The target is a GNAT family N-acetyltransferase from Pseudomonas. Its binding site spans helices, strands and loops, and mixes hydrophobic patches with charged side chains.

Target sequence: MPTFELHAAQRDDWPCLDNLLQFYLHDLSQWLPLPLGAHGLFAMQSMEPYWRAAGTLPWLIRVDGQLVGFVTQDQQRRVAGAQYNLGYLFICRGWRRQGLGRAVVKQLLERYSGPWQVLHLEANRPARLFWSQVLEQLSGQPCLGQPCEADGYPATLYLCPGLPSSSTT

Starting binder, a nanobody: EVQLVESGGGVVQPGGSLRLSCAASGFTFSNYAMSWVRQAPGKGPEWVSSISGGEDNTLYADSVKGRFTISRDNSKNTLYLQMNSLRPEDTALYYCAKESELTNFLEYSSQGTLVTVSS

Co-folded model of the target and the binder:
């Protein structure tokens, strides 16, 4: 597993986040009808309302100074007991399947006590496998997804309690 | 089916006030952040303000900060925009929008409510 850093995105990084989001939307288009706009990009308005929202923390993911993806934590929670929602998680394809996604999630869950909400499309099998396994591994207990609906599509919602207390506190 | 119906637009003089309303149906309103977006004649859409599903987070474009107040009543599935100290530059068709949970994109109604600020 490569060593990585999470860098809190600043206002000057928002164009970078918008660009990374295009790649995330391309992956998502496997399961959602996402139209292209006139310039060959997925149709987007400014994401400023989301990047600026109170309690939203966008993180750039870097390996040896090289940008490899981003992750967000935010307050788009539907579960009253959730402290945080995990919004986006994107890693460039060349950096996938090296344990980086799990390590990023582990660092966030250690740094920010939950509970955490995670939501993904039911049809997104890679996400289903990732979240069901990672949340159980990190919490040390099963974290069962609940079926739900997001934007009219079948989805799965997880509420992950905080990480177990470490004996090295 | 998501439906968003705006009301409360009209003609006012500069310095005047209006209160816009948006009735929402077809989704669990309290689950979603909501926004106001406006489109002036001959211009592209401009984001105005957003409010979280829990009502605890609000955000404003710099051009309206201090003059406009967004609010919502989750028991009535209604979004509001109080517009004070209106200027001719605020003349636009105003839309309410639901934030997508999957993409965070704003989903607009097609109709909007017209606000005209002129002397």
């Amino acid at each position: 597993m490569p060593t990585f850093e999470l860098h809190a995105a600043q206002r000057d990084d928002w164009p970078c986040l918008d660009n990374l989001l295009q790649f995330y939307l391309h992956d998502l288009s496997q399961w959602l009808p996402l139209p292209l706009g006139a310039h060959g990009l997925f149709a987007m308005q400014s994401m400023e309302p989301y990047w600026r929202a109170a309690g939203t923390l966008p993180w750039l993911i870097r390996v040896d100074g090289q940008l490899v993806g981003f992750v967000t934590q935010d307050q788009q929670r539907r579960v009253a007991g959730a402290q945080y929602n995990l919004g986006y998680l994107f890693i460039c394809r060349g950096w996938r399947r090296q344990g980086l996604g799990r390590a990023v999630v582990k660092q966030l869950l250690e740094r920010y006590s939950g509970p955490w909400q995670v939501l993904h499309l039911e049809a997104n099998r890679p996400a289903r496998l990732f979240w069901s396994q990672v949340l159980e591994q990190l919490s040390g207990q099963p974290c069962l997804g609940q079926p739900c609906e997001a934007d009219g599509y079948p989805a799965t919602l997880y509420l992950c309690p905080g990480l177990p207390s470490s004996s090295t506190t | 089916e998501v439906q968003l119906v705006e009301s409360g637009g009209g003609v006012v003089q500069p310095g005047g006030s209006l209160r816009l309303s948006c009735a929402a149906s077809g989704f669990t309103f309290s689950n979603y952040a909501m926004s106001w977006v406006r489109q002036a004649p001959g211009k592209g859409p401009e984001w105005v303000s957003s409010i979280s599903g829990g009502e605890d987070n609000t955000l404003y474009a710099d051009s309206v900060k201090g003059r406009f107040t967004i609010s919502r009543d989750n028991s009535k599935n209604t979004l509001y925009l109080q517009m004070n100290s209106l200027r001719p530059e605020d003349t636009a068709l105003y839309y309410c929008a639901k934030e997508s949970e999957l993409t965070n994109f704003l989903e607009y109604s097609s109709q909007g409510t017209l606000v005209t600020v002129s002397s």

Numbering runs sequentially along each chain, not by an antibody scheme. All structures and binding changes here are computed, and none has been checked by experiment. Each mutant is made from, and compared with, the best binder so far, called the reference.

Binder Ser100 hydrogen-bonds to target Asp151, and the binder's Leu106 backbone to target Gln45. Would you expect S100P with L106F to destabilise the complex?

Result: Yes, it is likely much less stable. No reliable binding pose emerges. Proline lacks serine's hydroxyl and may distort the loop, though either mutation could be responsible.

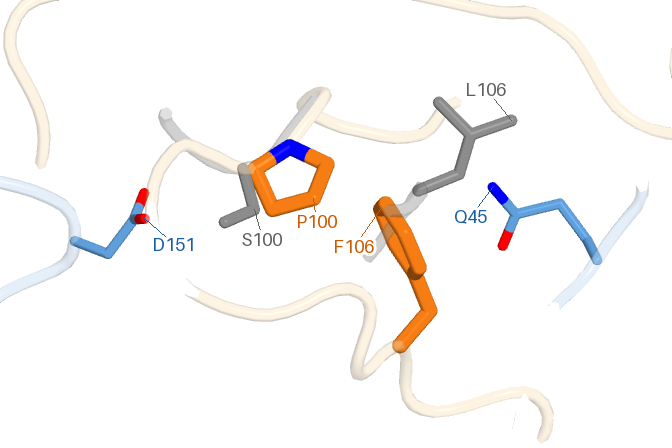
S100P and L106F overlaid on the reference pose by Gln45 and Asp151, with old side chains gray, new ones orange and target residues blue. Dashes in these pictures mark polar contacts in a single prediction; the discussion ignores those that don't recur across predictions.

Binder Asn31 rests against target Arg78, while Leu106 bonds through its backbone to target Gln45. Are N31D and L106H likely to reinforce the interaction?

Result: No, they likely undermine it. The binder's placement is uncertain, so contacts cannot explain why.

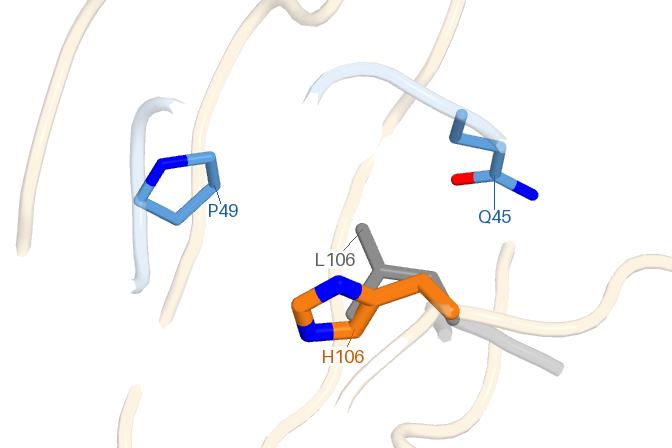
L106H beside target Gln45 and Pro49.

Binder Ser100 bonds to target Asp151, and Asn104 touches target Tyr50 and Tyr88, hydrogen-bonding to the latter. Does S100Y with N104L raise predicted binding?

Result: It doesn't; binding is about flat. Tyr100 leans on target Asp151 and Leu104 on target Met47, Tyr50 and Tyr88. Added packing may offset the lost polar bonds, including those from binder Tyr32 and Lys98 to Asp151.

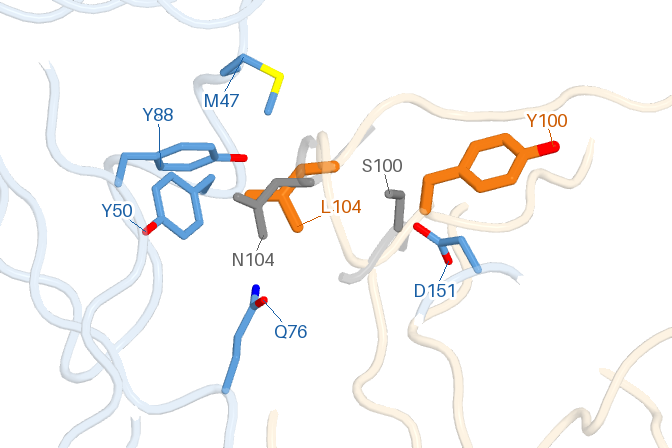
S100Y and N104L among target Met47, Tyr50, Tyr88 and Asp151.

Binder Leu102 nestles among target Leu32, Leu121, Ala150, Asp151 and Tyr153, its backbone bonded to Asp151. What does L102G mean for binding?

Result: Greatly reduced predicted binding, with no dependable pose. Glycine probably leaves this largely hydrophobic pocket empty and loosens the loop.

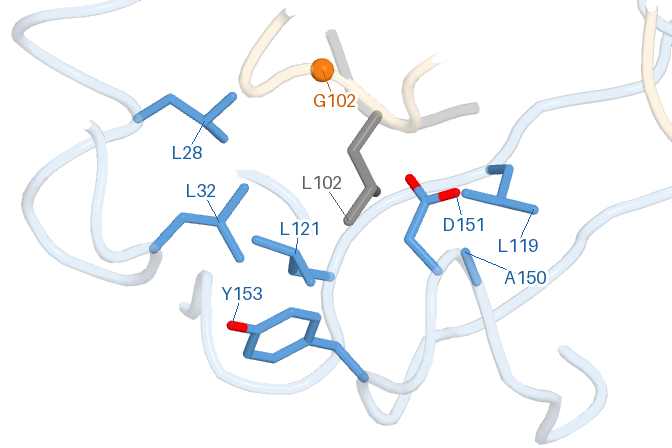
L102G overlaid on the reference pose among target Leu32, Leu121 and Tyr153.

Binder Ser100 and the Glu101 backbone both bond to target Asp151, and Glu101 forms a salt bridge with target Arg78. Would a mutant with S100F and E101D outcompete the reference?

Result: No, plausibly it would lose. Its pose is unresolved; the missing hydroxyl or the shorter acid could contribute.

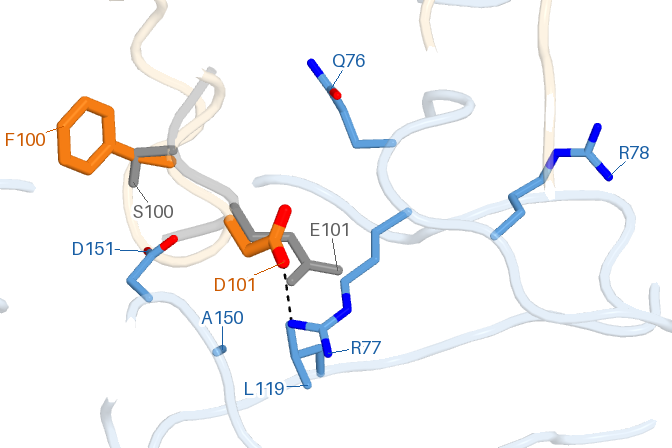
S100F and E101D near target Arg78 and Asp151.

E101M replaces the binder glutamate paired with target Arg78 with an uncharged side chain. Would you expect it to destabilise the complex?

Result: No, the complex is likely stabilised, and this mutant becomes the reference. Met101 keeps the backbone bond to target Asp151 and lies against target Ala150. Nonpolar packing seems worth more here than the salt bridge.

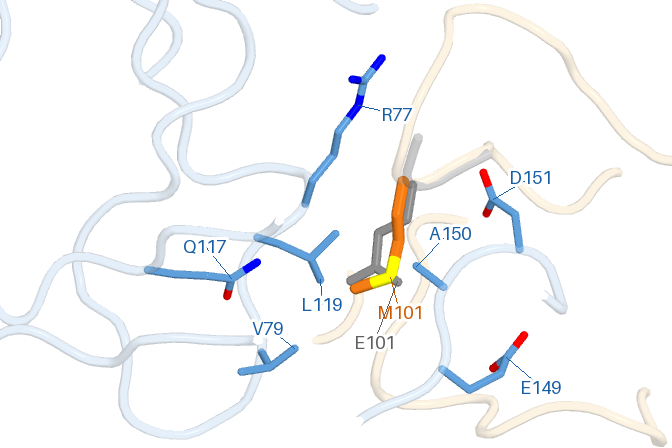
E101M near target Val79, Leu119, Ala150 and Asp151.

Binder Leu102 occupies the pocket by target Leu32 and Leu121, and Leu106 touches and bonds to target Gln45. Is the interaction likely to be reinforced by L102Y and L106Y?

Result: No, likely undermined. Tyr102 shifts toward target Leu28, Leu119 and His120, and binder positions 103 and 106 lose their backbone bonds to target Tyr88 and Gln45. One or both rings may be too bulky for the loop to seat.

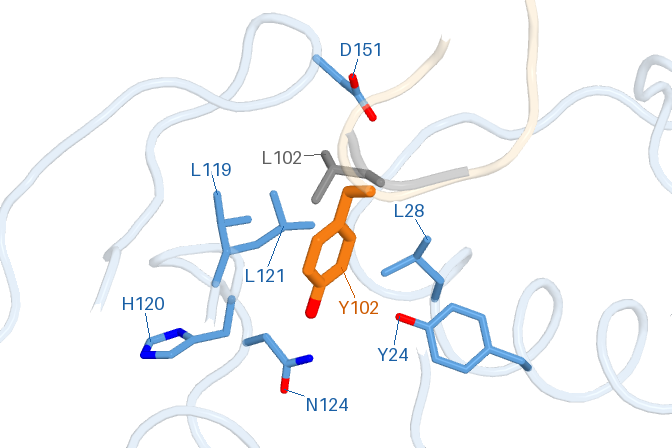
L102Y among target Leu28, Leu119, His120 and Leu121.

Binder Leu59 contacts target Pro49 and Arg52, and Phe105 contacts target Ala43 and Met44. Do L59E and F105Y raise predicted binding?

Result: They don't; it hardly moves. Glu59 forms a salt bridge with target Arg52, and Tyr105 bonds to the target's Ala43 backbone. These bonds may only repay the cost of stripping water from polar groups.

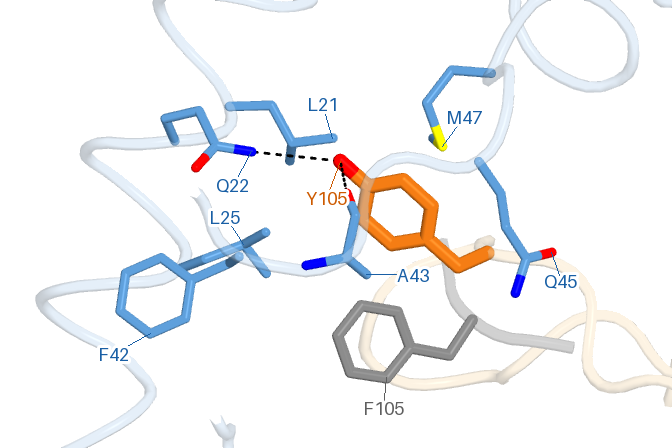
F105Y beside target Leu25, Ala43 and Met47.

Binder Met101 lies against target Ala150. What is the binding consequence of M101L?

Result: Essentially unaltered predicted binding, so methionine stays. Leu101 still meets target Ala150 and adds contact with target Arg77, suggesting that either aliphatic side chain fits.

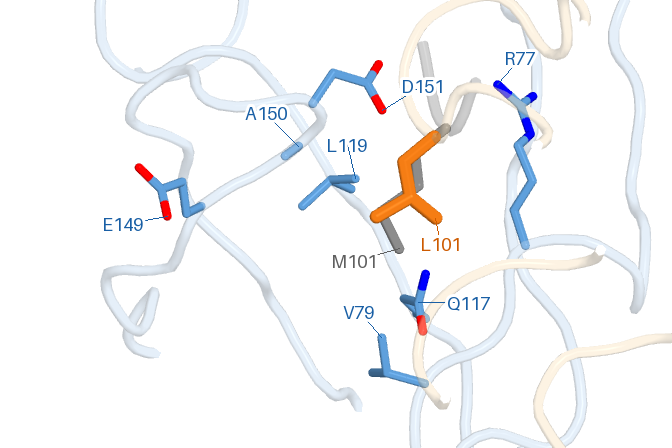
M101L near target Arg77, Ala150 and Asp151.

Binder Tyr32 hydrogen-bonds to the target's Asp151 backbone, and Ala33 touches target Gln76. Would a mutant with Y32F and A33L outcompete the reference?

Result: No, it would plausibly lose. Phe32 makes no lasting contact, and Leu33 only grazes target Ala53 and Gln76. The lost hydrogen bond is one possible cause.

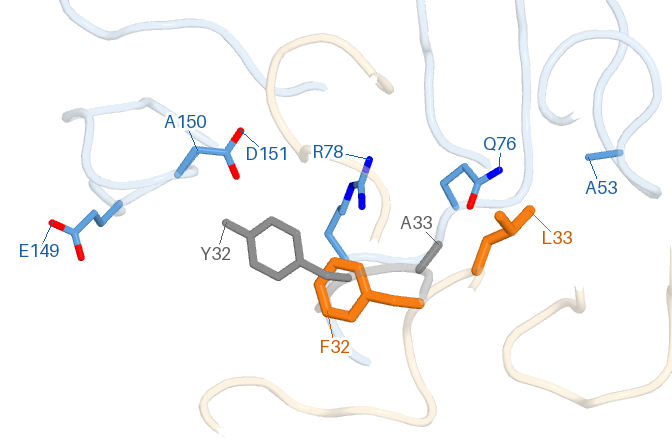
Y32F and A33L near target Ala53, Gln76 and Asp151.

Binder Lys98 forms a salt bridge with target Asp151, while Met101 meets target Ala150. Would you expect K98H with M101Y to destabilise the complex?

Result: Yes, likely by a large margin. Tyr101 reaches target Arg78, Gln117 and Leu119, but His98 loses hold of the target. The broken salt bridge may outweigh those gains, although tyrosine's bulk could also hurt.

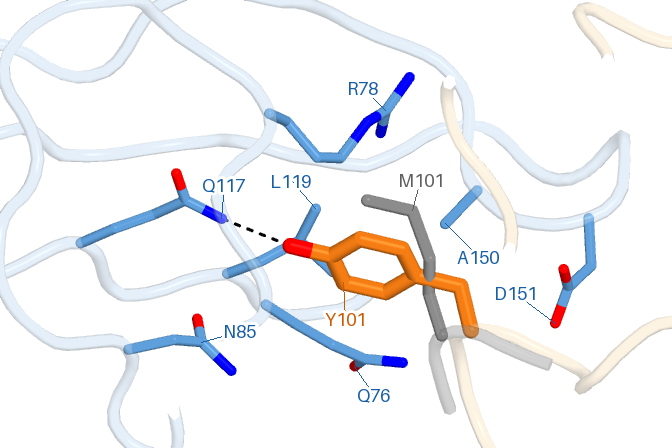
M101Y among target Arg78, Gln117, Leu119 and Ala150.

Y32F alone removes the binder hydroxyl that meets the target's Asp151 backbone. Is it likely to reinforce the interaction?

Result: No, the interaction is likely undermined. Phe32 merely brushes target Gln76, which suggests that the hydrogen bond matters in its own right.

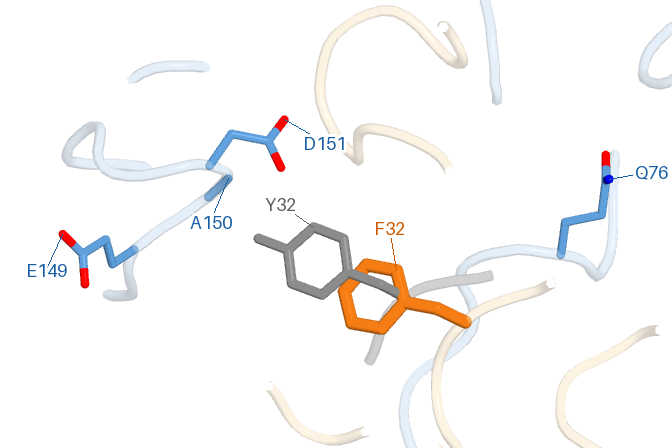
Y32F near target Gln76 and Asp151.

Binder Glu99 skims target Gln76, while Thr103 touches target Leu25 and bonds through its backbone to target Tyr88. Do E99K and T103E raise predicted binding?

Result: They don't; they lower it sharply, leaving no trustworthy pose. Glu103 may force a charge into hydrophobic surroundings, and Lys99 may be repelled by target Arg77.

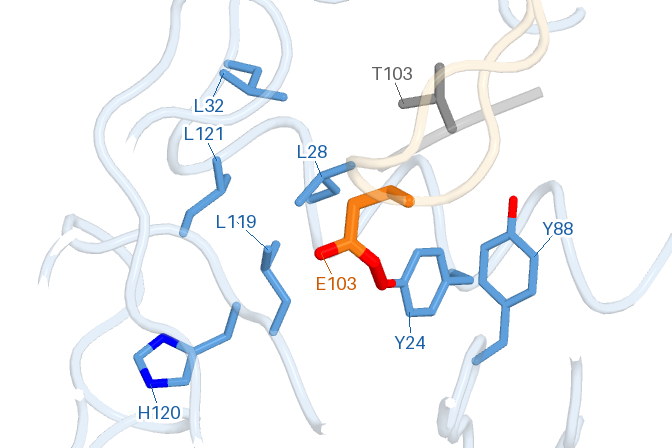
T103E among target Tyr24, Leu28, Leu32 and Tyr88.

Binder Gly54 has no persistent contact, and Asn104 now only grazes target Met47 and Tyr88. What do G54F and N104G do to binding?

Result: Greatly enhanced predicted binding, and both join the reference. Phe54 covers target Arg78, Val79 and Ala80, while Gly104 makes only light contact. The ring probably buries fresh surface and glycine may relax the loop, but their shares cannot be separated.

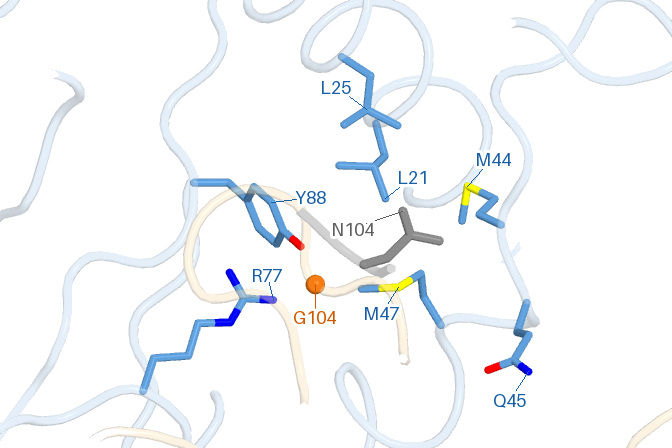
N104G near target Met47, Arg77 and Tyr88.

In this new reference, binder Met101 still rests on target Ala150. Would the M101L mutant outcompete it?

Result: Plausibly not; they look evenly matched, and methionine stays. Leu101 also reaches target Arg77, Val79 and Leu119, but the wider contact brings no predicted gain.

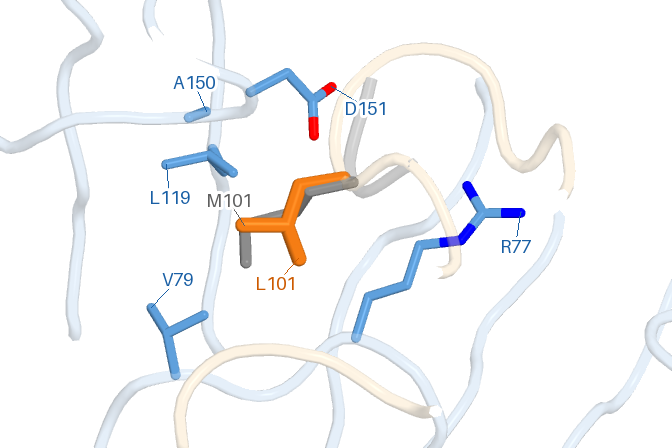
M101L among target Arg77, Val79, Leu119 and Ala150.

Binder Asn57 touches target Ala54, and Gly104 sits lightly by target Met47, Arg77 and Tyr88. Would you expect N57A with G104W to destabilise the complex?

Result: Yes, it is likely strongly destabilised. Trp104 presses on target Tyr50, Gly87 and Tyr88, but Ala57 disengages, and binder Asn31, Ala33 and Trp47 lose contacts. The large ring may lever the binder out of position.

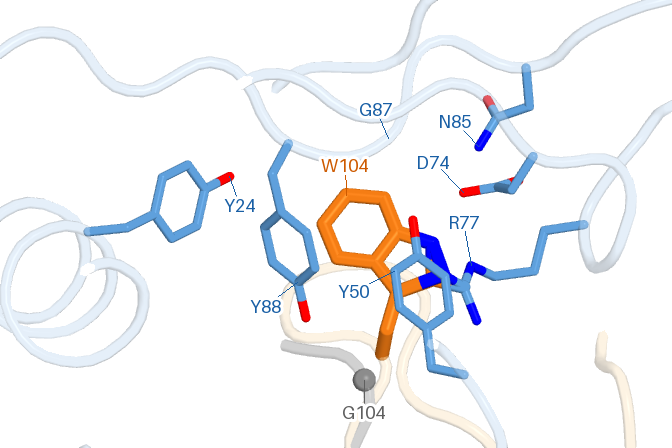
G104W beside target Tyr50, Gly87 and Tyr88.

Binder Gly104 lies near target Tyr88, and Tyr108 just brushes target Gln45. Are G104N and Y108K likely to reinforce the interaction?

Result: No, they likely undermine it. Asn104 touches target Tyr50 and bonds to target Tyr88, while Lys108 finds no stable partner. This fits a preference for glycine at 104, though losing Tyr108 could also explain it.

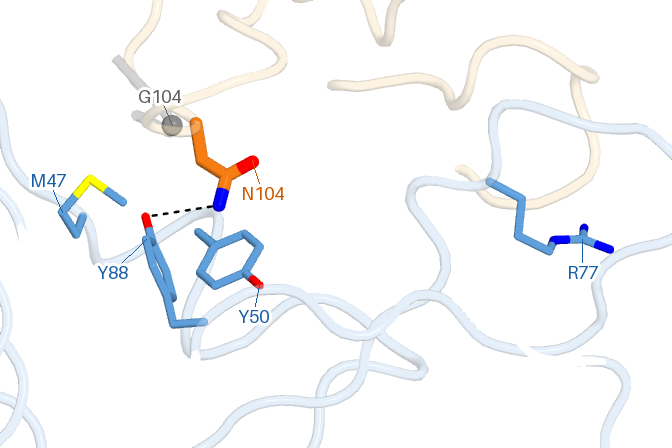
G104N beside target Tyr50 and Tyr88.

Binder Met101 contacts target Ala150, and Phe105 lies against target Leu25 and Ala43. Does M101L with F105A raise predicted binding?

Result: It does, and both are kept. Leu101 again spreads over target Arg77, Val79, Leu119 and Ala150, Ala105 meets target Met44, and binder Gly104 gains a backbone bond to target Gln45. Since M101L alone is neutral, F105A probably makes the difference, perhaps by letting the loop settle closer.

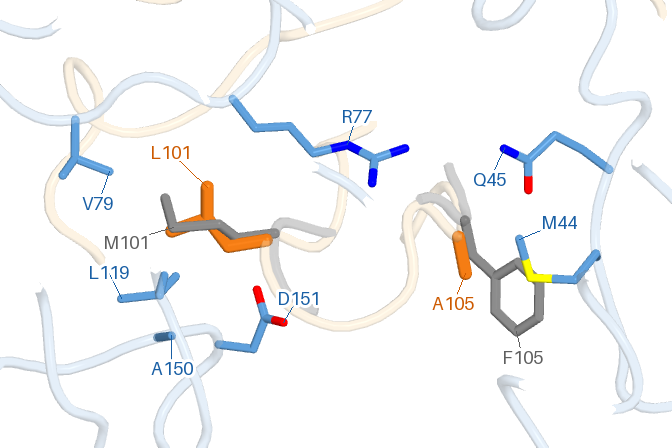
M101L and F105A with target Met44, Gln45, Val79 and Ala150.

The best design overall carries G54F, E101L, N104G and F105A, and is predicted to bind far better than the start, in a confidently modelled pose.

Final sequence: EVQLVESGGGVVQPGGSLRLSCAASGFTFSNYAMSWVRQAPGKGPEWVSSISGFEDNTLYADSVKGRFTISRDNSKNTLYLQMNSLRPEDTALYYCAKESLLTGALEYSSQGTLVTVSS

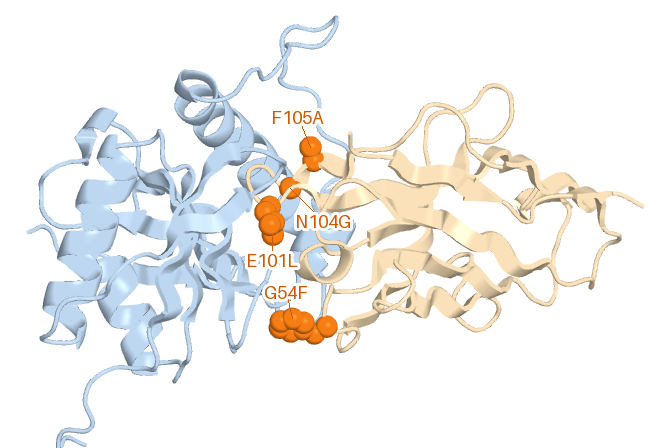
The whole final complex, with the target pale blue, the binder pale orange and the mutated side chains as orange spheres.

What does this target want from a binder? The predictions favor a polar network around target Asp151, supplied by binder Tyr32, Lys98, Ser100 and the backbone at 101 and 102. Beside it they favor hydrophobic packing: methionine or leucine at binder position 101, leucine at 102 in the pocket of target Leu32, Leu121 and Tyr153, and Thr103 against target Leu25. The strongest predicted design also pairs an aromatic ring at binder position 54, lying on target Arg78 to Ala80, with small residues at 104 and 105.

The predictions argue against removing the binder's Tyr32 hydroxyl or Leu102 side chain. Paired mutations suggest, less firmly, avoiding the loss of Lys98, proline at 100, tyrosine at 102, a charge at 103, tryptophan at 104 and rings at 106. Extra contacts or salt bridges alone do not ensure better predicted binding.